Engineer: What is the target, and what am I starting from?

Analyst: The target is the Lj965 prophage protein from Leuconostoc, a bacterial protein encoded by resident viral DNA. The sequence shown may be only one of its domains.

Target sequence: MNDFEQYTQDDIDILLASIKNMSSNIPKNIPIFGVEDKNFDLFDKKYLIDYKFSYHRGRIEANRFTILIRFIQHPGHLVRLDVNSGTNHRNPDGSKVGKTHIHFYHSAPEAGINHDKIASPLPKEFANCIDDLTSALETFMNTYVVQEN

Engineer: Here is the starting binder, a 63-residue minibinder.

Starting design: RYFSPETLENLKILVRMHVNDLDSLEDLDIYAAYARADYEEYGEVVKEFEKLYAERKAKLEAQ

This is the structural model for those sequences.
């Protein structure tokens, strides 16, 4: 049995690239404005891991949203994309990333630091897709291999 | 308005993670303004947020 509480960072990179099958499909037409809050079960058949896949957009701003994959069996996000989150993110080392950033699960965080606290600038794949939920979602699912049923 | 228990639980988890990302009172208060507006119709989520906000604020003030 793989103990995911003791992942190496290579293990995390493997999980990010592993096929994750959705329990159901993304709605065909996501409105360009308004509240979105959708949650899907994901299953990785190779490593036998259950995740929750979610996206959320608030009522006020169409370009402020979060897309994430989180572990079910233990705390932490494998990956969480925050777009226009309202605040700049400051990492424990004092460095700052903008209101749009991505968190990855870190295998060995400093004591007292959550595995998913560290934020990074967006990967290049997201350079031209972050202004609307639909485009960001398509890129996220392609990059982290979230496959519809 | 009805919201499923699953939706509410997932939103509470998301709010907890966002609050715990914030390491200054200034950033916490900026996020609070957005959270109150975004979750206005999610009564249980707003209540959870206010609890988490108070706890985080107290911790940051003690530093």
């Amino acid at each position: 049995m793989n103990d995911f509480e003791q992942y190496t960072q290579d293990d995390i990179d493997i999980l990010l690239a592993s096929i994750k099958n959705m329990s159901s499909n993304i709605p065909k037409n996501i409105p360009i404005f308004g509240v979105e809050d959708k949650n899907f079960d994901l299953f990785d058949k190779k490593y036998l891991i259950d995740y929750k896949f979610s996206y959320h957009r608030g009522r006020i701003e169409a370009n402020r949203f979060t897309i994430l994959i989180r572990f079910i069996q233990h705390p932490g996000h494998l990956v969480r994309l925050d777009v226009n989150s309202g605040t700049n993110h400051r990492n424990p080392d004092g460095s700052k990333v903008g209101k749009t950033h991505i968190h990855f699960y870190h295998s060995a965080p400093e004591a007292g630091i959550n595995h998913d606290k560290i934020a990074s600038p967006l990967p290049k794949e997201f350079a031209n897709c972050i202004d609307d939920l639909t485009s960001a979602l398509e890129t996220f699912m392609n990059t982290y291999v979230v496959q519809e049923n | 308005r009805y919201f499923s228990p699953e939706t509410l639980e997932n939103l509470k988890i998301l709010v907890r993670m966002h609050v715990n990302d914030l390491d200054s009172l200034e950033d916490l208060d900026i996020y609070a303004a957005y959270a109150r507006a975004d979750y206005e119709e999610y009564g249980e989520v707003v209540k959870e947020f206010e609890k988490l906000y108070a706890e985080r604020k107290a911790k940051l003030e003690a530093q």

Where does it sit?

Analyst: On a surface built from strands and the loops beside them. The site is rich in charge: Lys52, Arg59, Arg64, Arg70, Arg80 and Lys117 are basic, while Asp37, Asp41 and Asp82 are acidic. Between them lie less charged patches around His56, Thr66, His77 and Thr87. The binder's helix 1 makes most of the contacts and helix 2 most of the rest. Both the structures and the verdicts on each swap, better, worse or unchanged, come from computation, not from measurement.

Engineer: The first variant makes two swaps, Asn10Glu in helix 1 and Tyr34Leu in helix 2. What did the old residues do?

Analyst: Asn10 hydrogen-bonds to target Asn39 and Arg70, and Tyr34 lies against target Arg64 and Gly86. The pair is computed to be highly favorable, so both swaps are carried forward. Glu10 now forms a salt bridge with Arg70 and also touches Asn39 and Lys52, while Leu34 keeps only Arg64. A negative charge probably suits this basic patch, though the two swaps are not separated here.

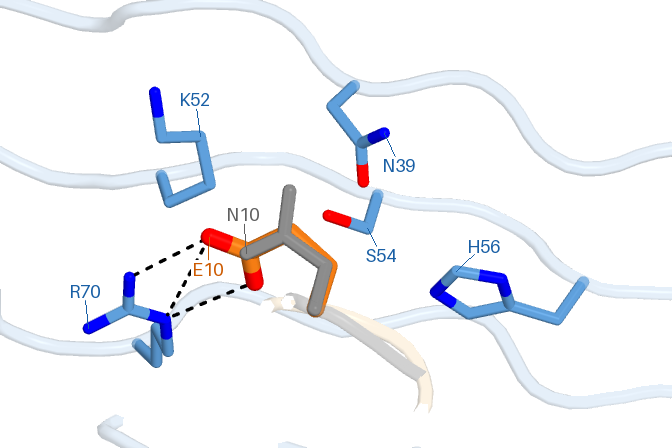
Asn10Glu in close-up, with the old side chain in gray, the new one in orange, and target residues Asn39, Lys52 and Arg70 among those in blue. Throughout, dashed lines are the polar contacts of just the one model drawn; some don't hold up in repeat predictions, and the text doesn't count them.

Engineer: Next, His18Lys with Asp21Ala, both in helix 1.

Analyst: His18 hydrogen-bonds to target Asp82. Asp21 pairs with target Arg80 and rests on His89, although it also sits near the like-charged Asp82. This variant scores far below the best design so far, which stays as it is. The model finds no reliable placement for it, so there are no new contacts to read. Losing the charge that faces Arg80 may be part of the cause, but the lysine could be too.

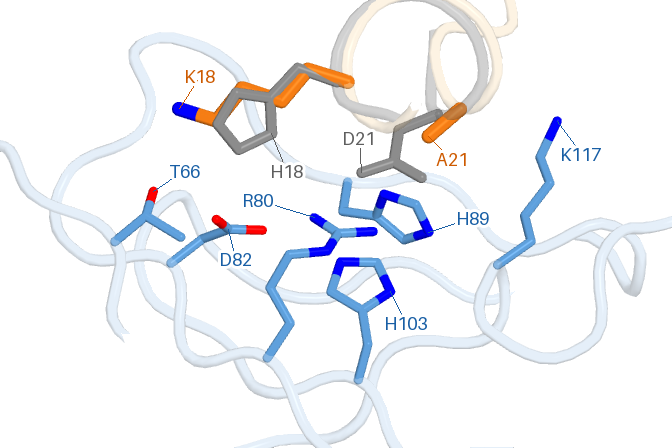
His18Lys and Asp21Ala, laid onto the earlier design's pose, near target residues Arg80, Asp82 and His89.

Engineer: Then Leu14Val in helix 1 and Asp27Asn in helix 2.

Analyst: Leu14 nestles against target His56 and Thr66, and Asp27 against Thr87. Together the swaps make a far poorer predicted binder, and neither is kept. Again the modelled pose is not trustworthy. Valine is smaller than leucine and may fill the space by His56 less well, but the asparagine cannot be ruled out as the cause.

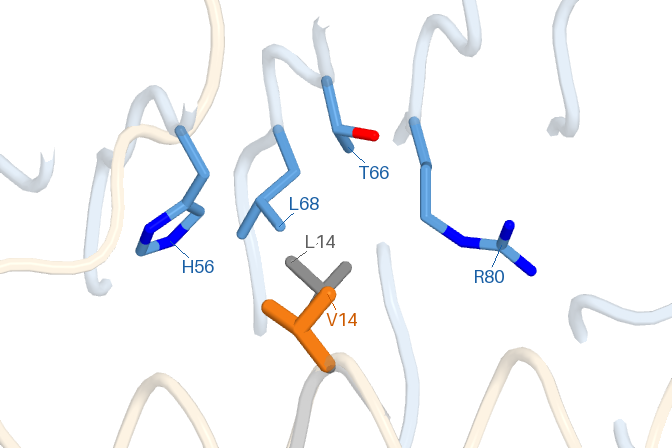
Leu14Val, laid onto the earlier design's pose, near target residues His56, Thr66 and Leu68.

Engineer: What about Thr7Lys in helix 1 with Ala37Phe in helix 2?

Analyst: Thr7 only grazes target Asp37 and Asn39, while Ala37 gives a backbone hydrogen bond to Arg59. The double swap is computed to be unfavorable, by a plain margin, and is dropped. Lys7 does rest on Asp37, and Phe37 covers Ile60, but the backbone bond to Arg59 disappears, as does Glu6's contact with Asn39. The bulk of phenylalanine may disturb the fit there, though the pair leaves that unproven.

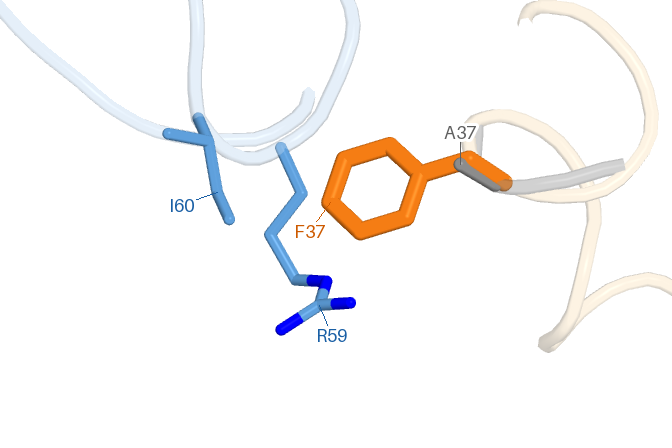
Ala37Phe in close-up, with target residues Arg59 and Ile60.

Engineer: Now Leu11Val in helix 1 and Leu34Arg in helix 2.

Analyst: Leu11 touches target Asp37 and His56; Leu34 touches Arg64. The variant scores about level with the best design so far, so the existing leucines stay. Val11 keeps Asp37 but loses His56. Arg34 gains a salt bridge with target Glu61 while crowding the like-charged Arg64, and those two effects may roughly cancel. Small contact changes elsewhere go both ways.

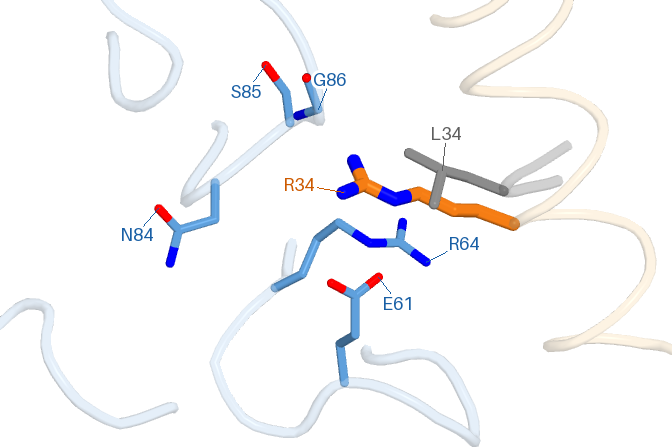
Leu34Arg in close-up, with target residues Glu61 and Arg64 among those drawn.

Engineer: A single swap in helix 1: Glu6Asp. Same charge, shorter side chain.

Analyst: Glu6 forms a salt bridge with target Lys52, touches Asn39 and sits near the like-charged Asp41. The swap is computed to be neutral, and Glu6 remains. Asp6 still pairs with Lys52 but no longer reaches Asn39. Keeping the charge seems to be enough here.

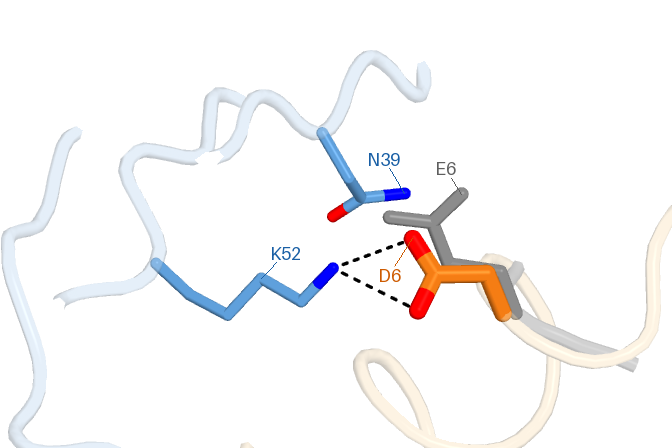
Glu6Asp in close-up, with target residues Asn39 and Lys52.

Engineer: Asp27Ala, on its own this time?

Analyst: Asp27 lies against target Thr87 and has no charged partner there. The alanine variant is a better predicted binder and becomes the best design so far. Ala27 still touches Thr87, and the neighboring Ile30 now reaches Gly86 as well. With no salt bridge to lose, a small uncharged side chain probably costs little and may let helix 2 sit more comfortably.

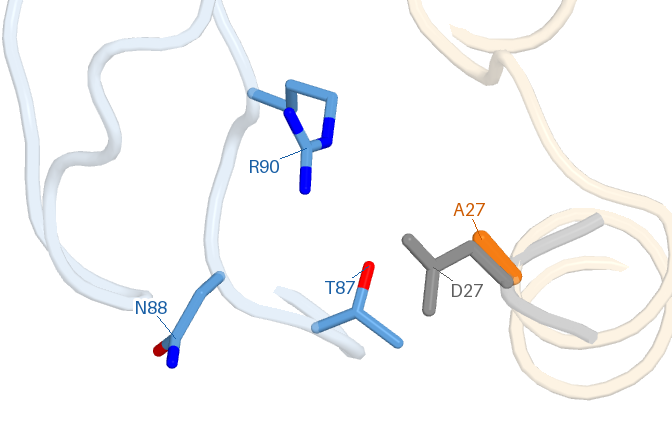
Asp27Ala in close-up, with target residues Thr87, Asn88 and Arg90.

Engineer: Asp23Tyr, in the loop after helix 1.

Analyst: Asp23 forms a salt bridge with target Lys117. With tyrosine in its place, the design scores far below the best so far, and Asp23 stays. No dependable pose emerges. Tyrosine brings size but no negative charge to answer the lysine, which is the likely problem.

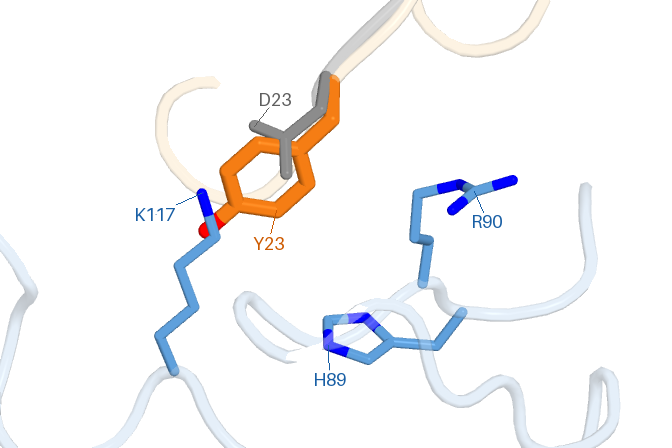
Asp23Tyr, laid onto the earlier design's pose, near target residues His89, Arg90 and Lys117.

Engineer: Met17Phe, in helix 1.

Analyst: Met17 touches target His77 and Asn114. Phenylalanine is computed to be favorable here, by a plain margin, and is carried forward. Phe17 keeps both contacts and adds Gly76 and Asp116. A larger, aromatic side chain likely covers more of this loop surface.

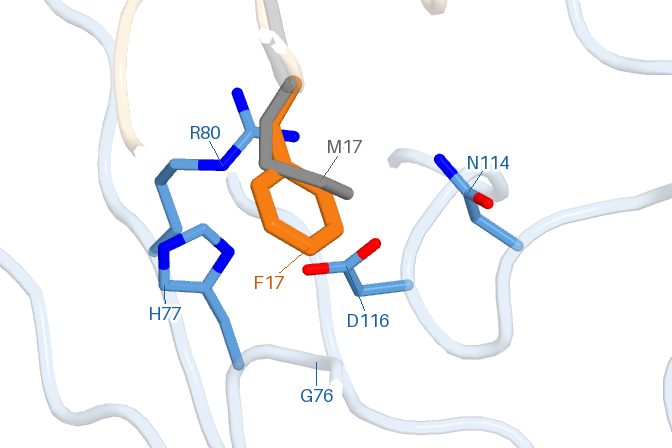
Met17Phe in close-up, with target residues Gly76, His77, Asn114 and Asp116 among those drawn.

Engineer: This variant takes two positions back to their starting residues: Glu10Asn and Phe17Met.

Analyst: Glu10 has its salt bridge with target Arg70 and its contacts with Asn39 and Lys52; Phe17 has the wide contact just described. The double reversal is a far poorer predicted binder, so both newer residues stay. Asn10 hydrogen-bonds to Asn39 and Arg70 again, but Met17 reaches only His77. Asparagine carries no charge to offer the basic patch, which may explain part of the drop, with the smaller Met17 perhaps adding to it.

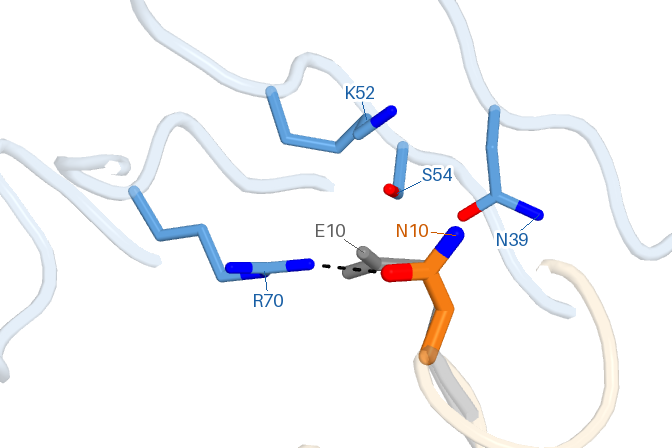
Glu10Asn in close-up, with target residues Asn39, Lys52 and Arg70 among those drawn.

Engineer: Leu14Thr in helix 1 with Asp38Leu in helix 2?

Analyst: Leu14 still covers target His56 and Thr66. Asp38 pairs with Arg64 and touches Gly58. The two swaps together are computed to be strongly unfavorable and go no further. The model cannot place this variant with any confidence. One swap removes greasy bulk and the other removes a charge facing Arg64; either could be responsible.

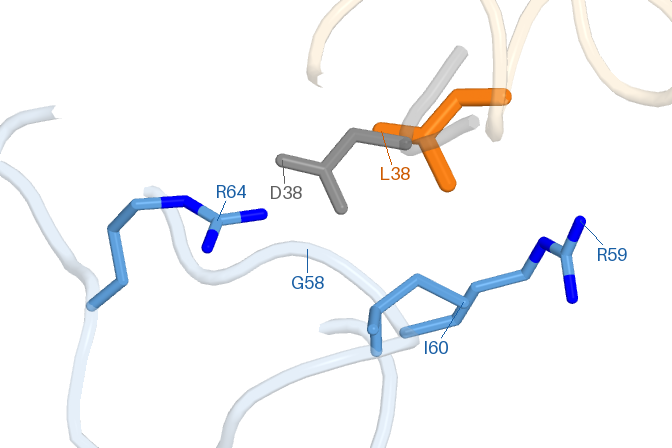
Asp38Leu, laid onto the earlier design's pose, near target residues Gly58, Arg59, Ile60 and Arg64.

Engineer: Arg1Tyr, right at the start of the chain.

Analyst: Arg1 makes only glancing contact with target Val35. Even so, the tyrosine variant scores far below the best design so far, and Arg1 is kept. Tyr1 grazes Val35 just as lightly, and His18 even gains a hydrogen bond to target Thr66. The contacts do not explain so large a drop.

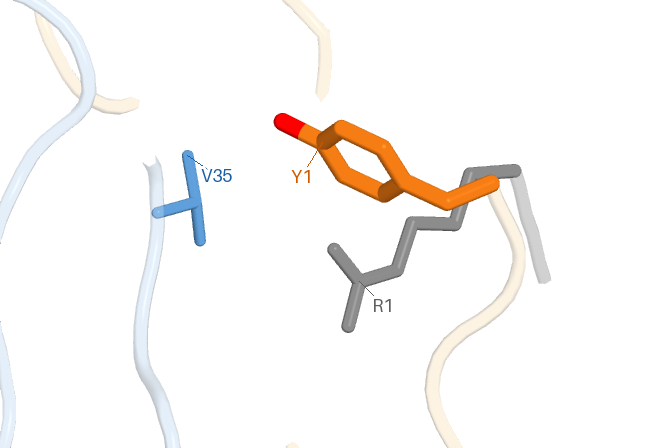
Arg1Tyr in close-up, with target residue Val35.

Engineer: Leu14Ile, alone. The two side chains have the same atoms, branched differently.

Analyst: Leu14 is in its usual place against target His56 and Thr66. Isoleucine makes a far poorer predicted binder, so the leucine stays. Ile14 touches Leu68 instead of those two residues. Since size and greasiness barely change, the shape of the side chain seems to matter here.

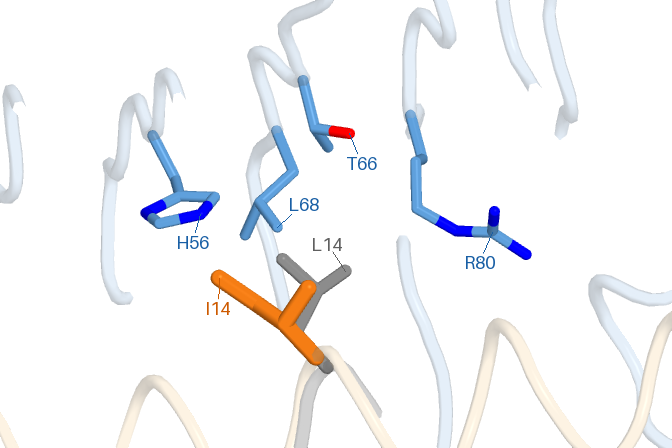
Leu14Ile in close-up, with target residues His56, Thr66, Leu68 and Arg80.

Engineer: Glu40Asn, in the loop after helix 2.

Analyst: Glu40 forms a salt bridge with target Arg59. Replacing it leaves the predicted score about where it was, and Glu40 is retained. Asn40 merely brushes Arg59, and Ala37's backbone hydrogen bond to the same arginine is lost. The salt bridge here probably contributes little.

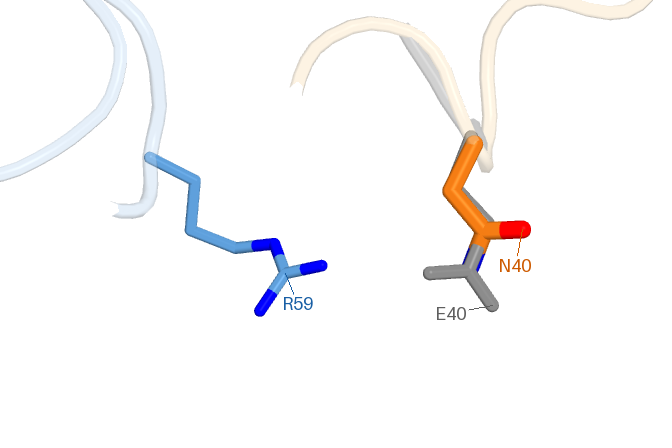
Glu40Asn in close-up, with target residue Arg59.

Engineer: Asp21Trp in helix 1, plus Ile30Arg in helix 2.

Analyst: Asp21 pairs with target Arg80 and rests on His89, while Ile30 lies on Gly86 and Thr87. The variant is computed to be far less favorable than the best design so far, and is set aside. Its pose is too uncertain to yield contacts. Tryptophan cannot supply the charge that faces Arg80, but the new arginine may share the blame.

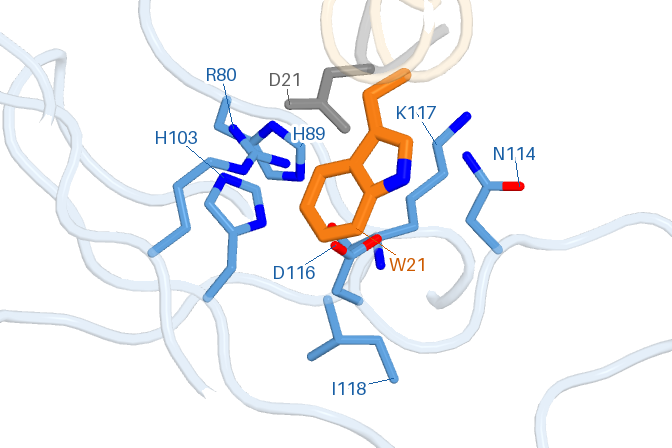
Asp21Trp, laid onto the earlier design's pose, near target residues Arg80, His89 and Lys117, among others.

Engineer: Glu10Phe, by itself.

Analyst: Glu10 is the residue bridging to target Arg70 and touching Asn39 and Lys52. Phenylalanine scores far below it, so Glu10 stays. No convincing pose is found. An uncharged aromatic ring has no salt bridge to offer Arg70, a likely reason for the loss.

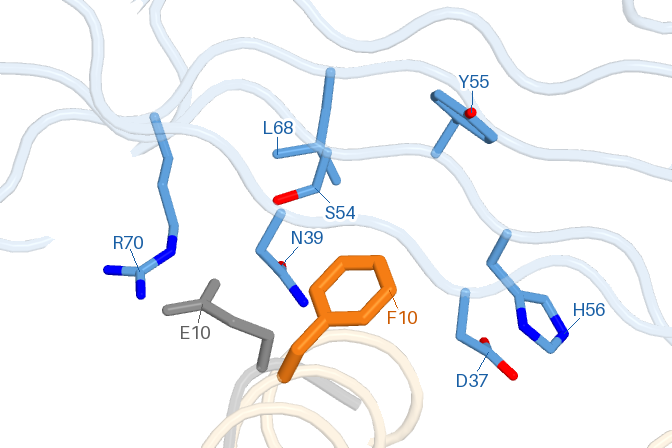
Glu10Phe in close-up, with target residues Asn39, His56, Leu68 and Arg70 among those drawn.

Engineer: Glu10Asp, together with Leu34Arg again.

Analyst: Glu10 has the contacts just named, and Leu34 touches target Arg64. This pair is a much poorer predicted binder and is not adopted. Asp10 keeps the salt bridge with Arg70 and hydrogen-bonds to Asn39, but it loses Lys52. Arg34 again pairs with Glu61 beside Arg64. The shorter acid may be the weak point, since Leu34Arg came out neutral in its earlier pairing, but that was a different background.

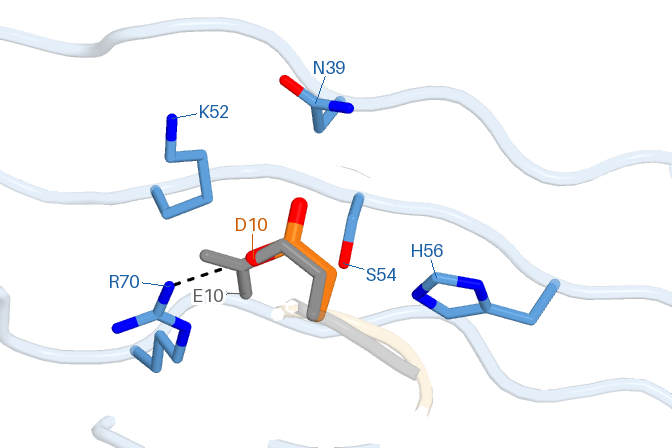
Glu10Asp in close-up, with target residues Asn39, Lys52 and Arg70 among those drawn.

Engineer: Phe3Trp, near the start of the chain, with Tyr42Ile in the loop before helix 3.

Analyst: Phe3 has no steady contact with the target, while Tyr42 hydrogen-bonds to Asp37. The double swap scores above the best design so far, by a plain margin, and replaces it. Trp3 now hydrogen-bonds to Asp37, and Ile42 makes no lasting contact. Arg1 settles against Val35, and Thr7 hydrogen-bonds to Asn39. Tryptophan can form a hydrogen bond where phenylalanine's side chain cannot, so it may take over Tyr42's role, but the swaps are not tested apart.

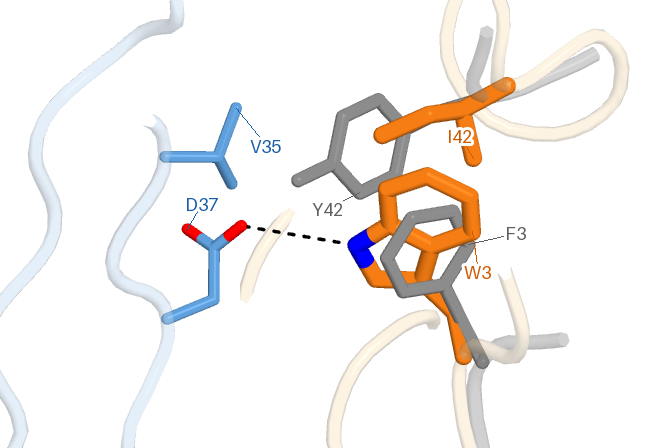
Phe3Trp and Tyr42Ile in close-up, with target residues Val35 and Asp37.

Engineer: Which design is best overall?

Analyst: This last one, which is computed to be far better than the start. It carries Phe3Trp, Asn10Glu, Met17Phe, Asp27Ala, Tyr34Leu and Tyr42Ile.

Final design: RYWSPETLEELKILVRFHVNDLDSLEALDIYAALARADYEEIGEVVKEFEKLYAERKAKLEAQ

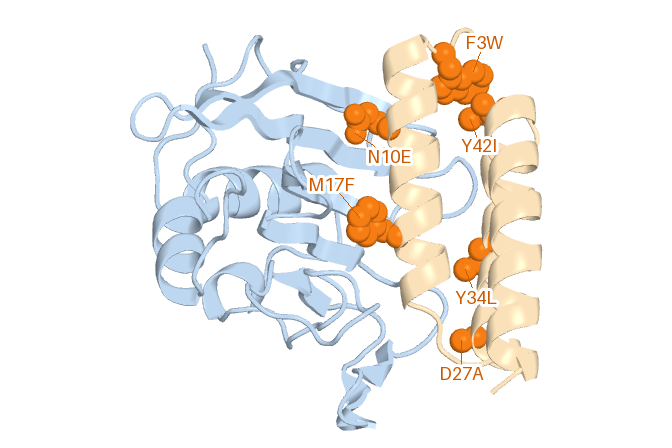
The whole final complex, with the target in pale blue, the binder in pale orange, and the side chains that differ from the start as orange spheres.

Engineer: So what does this target want from a binder?

Analyst: First, the predictions favor acids facing its basic residues. Position 10 wants glutamate near Arg70 and Lys52: phenylalanine alone is far worse, and asparagine and aspartate both fell in paired variants. Position 23 wants a negative charge for Lys117, since tyrosine alone fails badly in the predictions. Asp21 facing Arg80 and Asp38 facing Arg64 look worth keeping, though each was only changed alongside another residue. Not every acid matters equally: position 6 accepts aspartate or glutamate, and position 40 tolerates asparagine.

Second, they favor a close fit in the less charged patches. Position 14 wants leucine against His56 and Thr66. Isoleucine alone is far worse, and valine and threonine did badly in company. Position 17 favors phenylalanine over methionine by the His77 loop, and position 27 favors small alanine over aspartate beside Thr87.

Some positions stay open. Leucine at 34 came in with Glu10, and arginine there gave mixed results in pairs. Trp3 and Ile42 are supported only together. Arg1 is best kept, for reasons the contacts do not show.

What to avoid, then, is stripping the charge from positions 10 or 23, reshaping Leu14, or assuming that more bulk always helps: it does at 17, but not at 10 or 23. All of this is what the predictions favor; whether any of these designs really binds is unknown.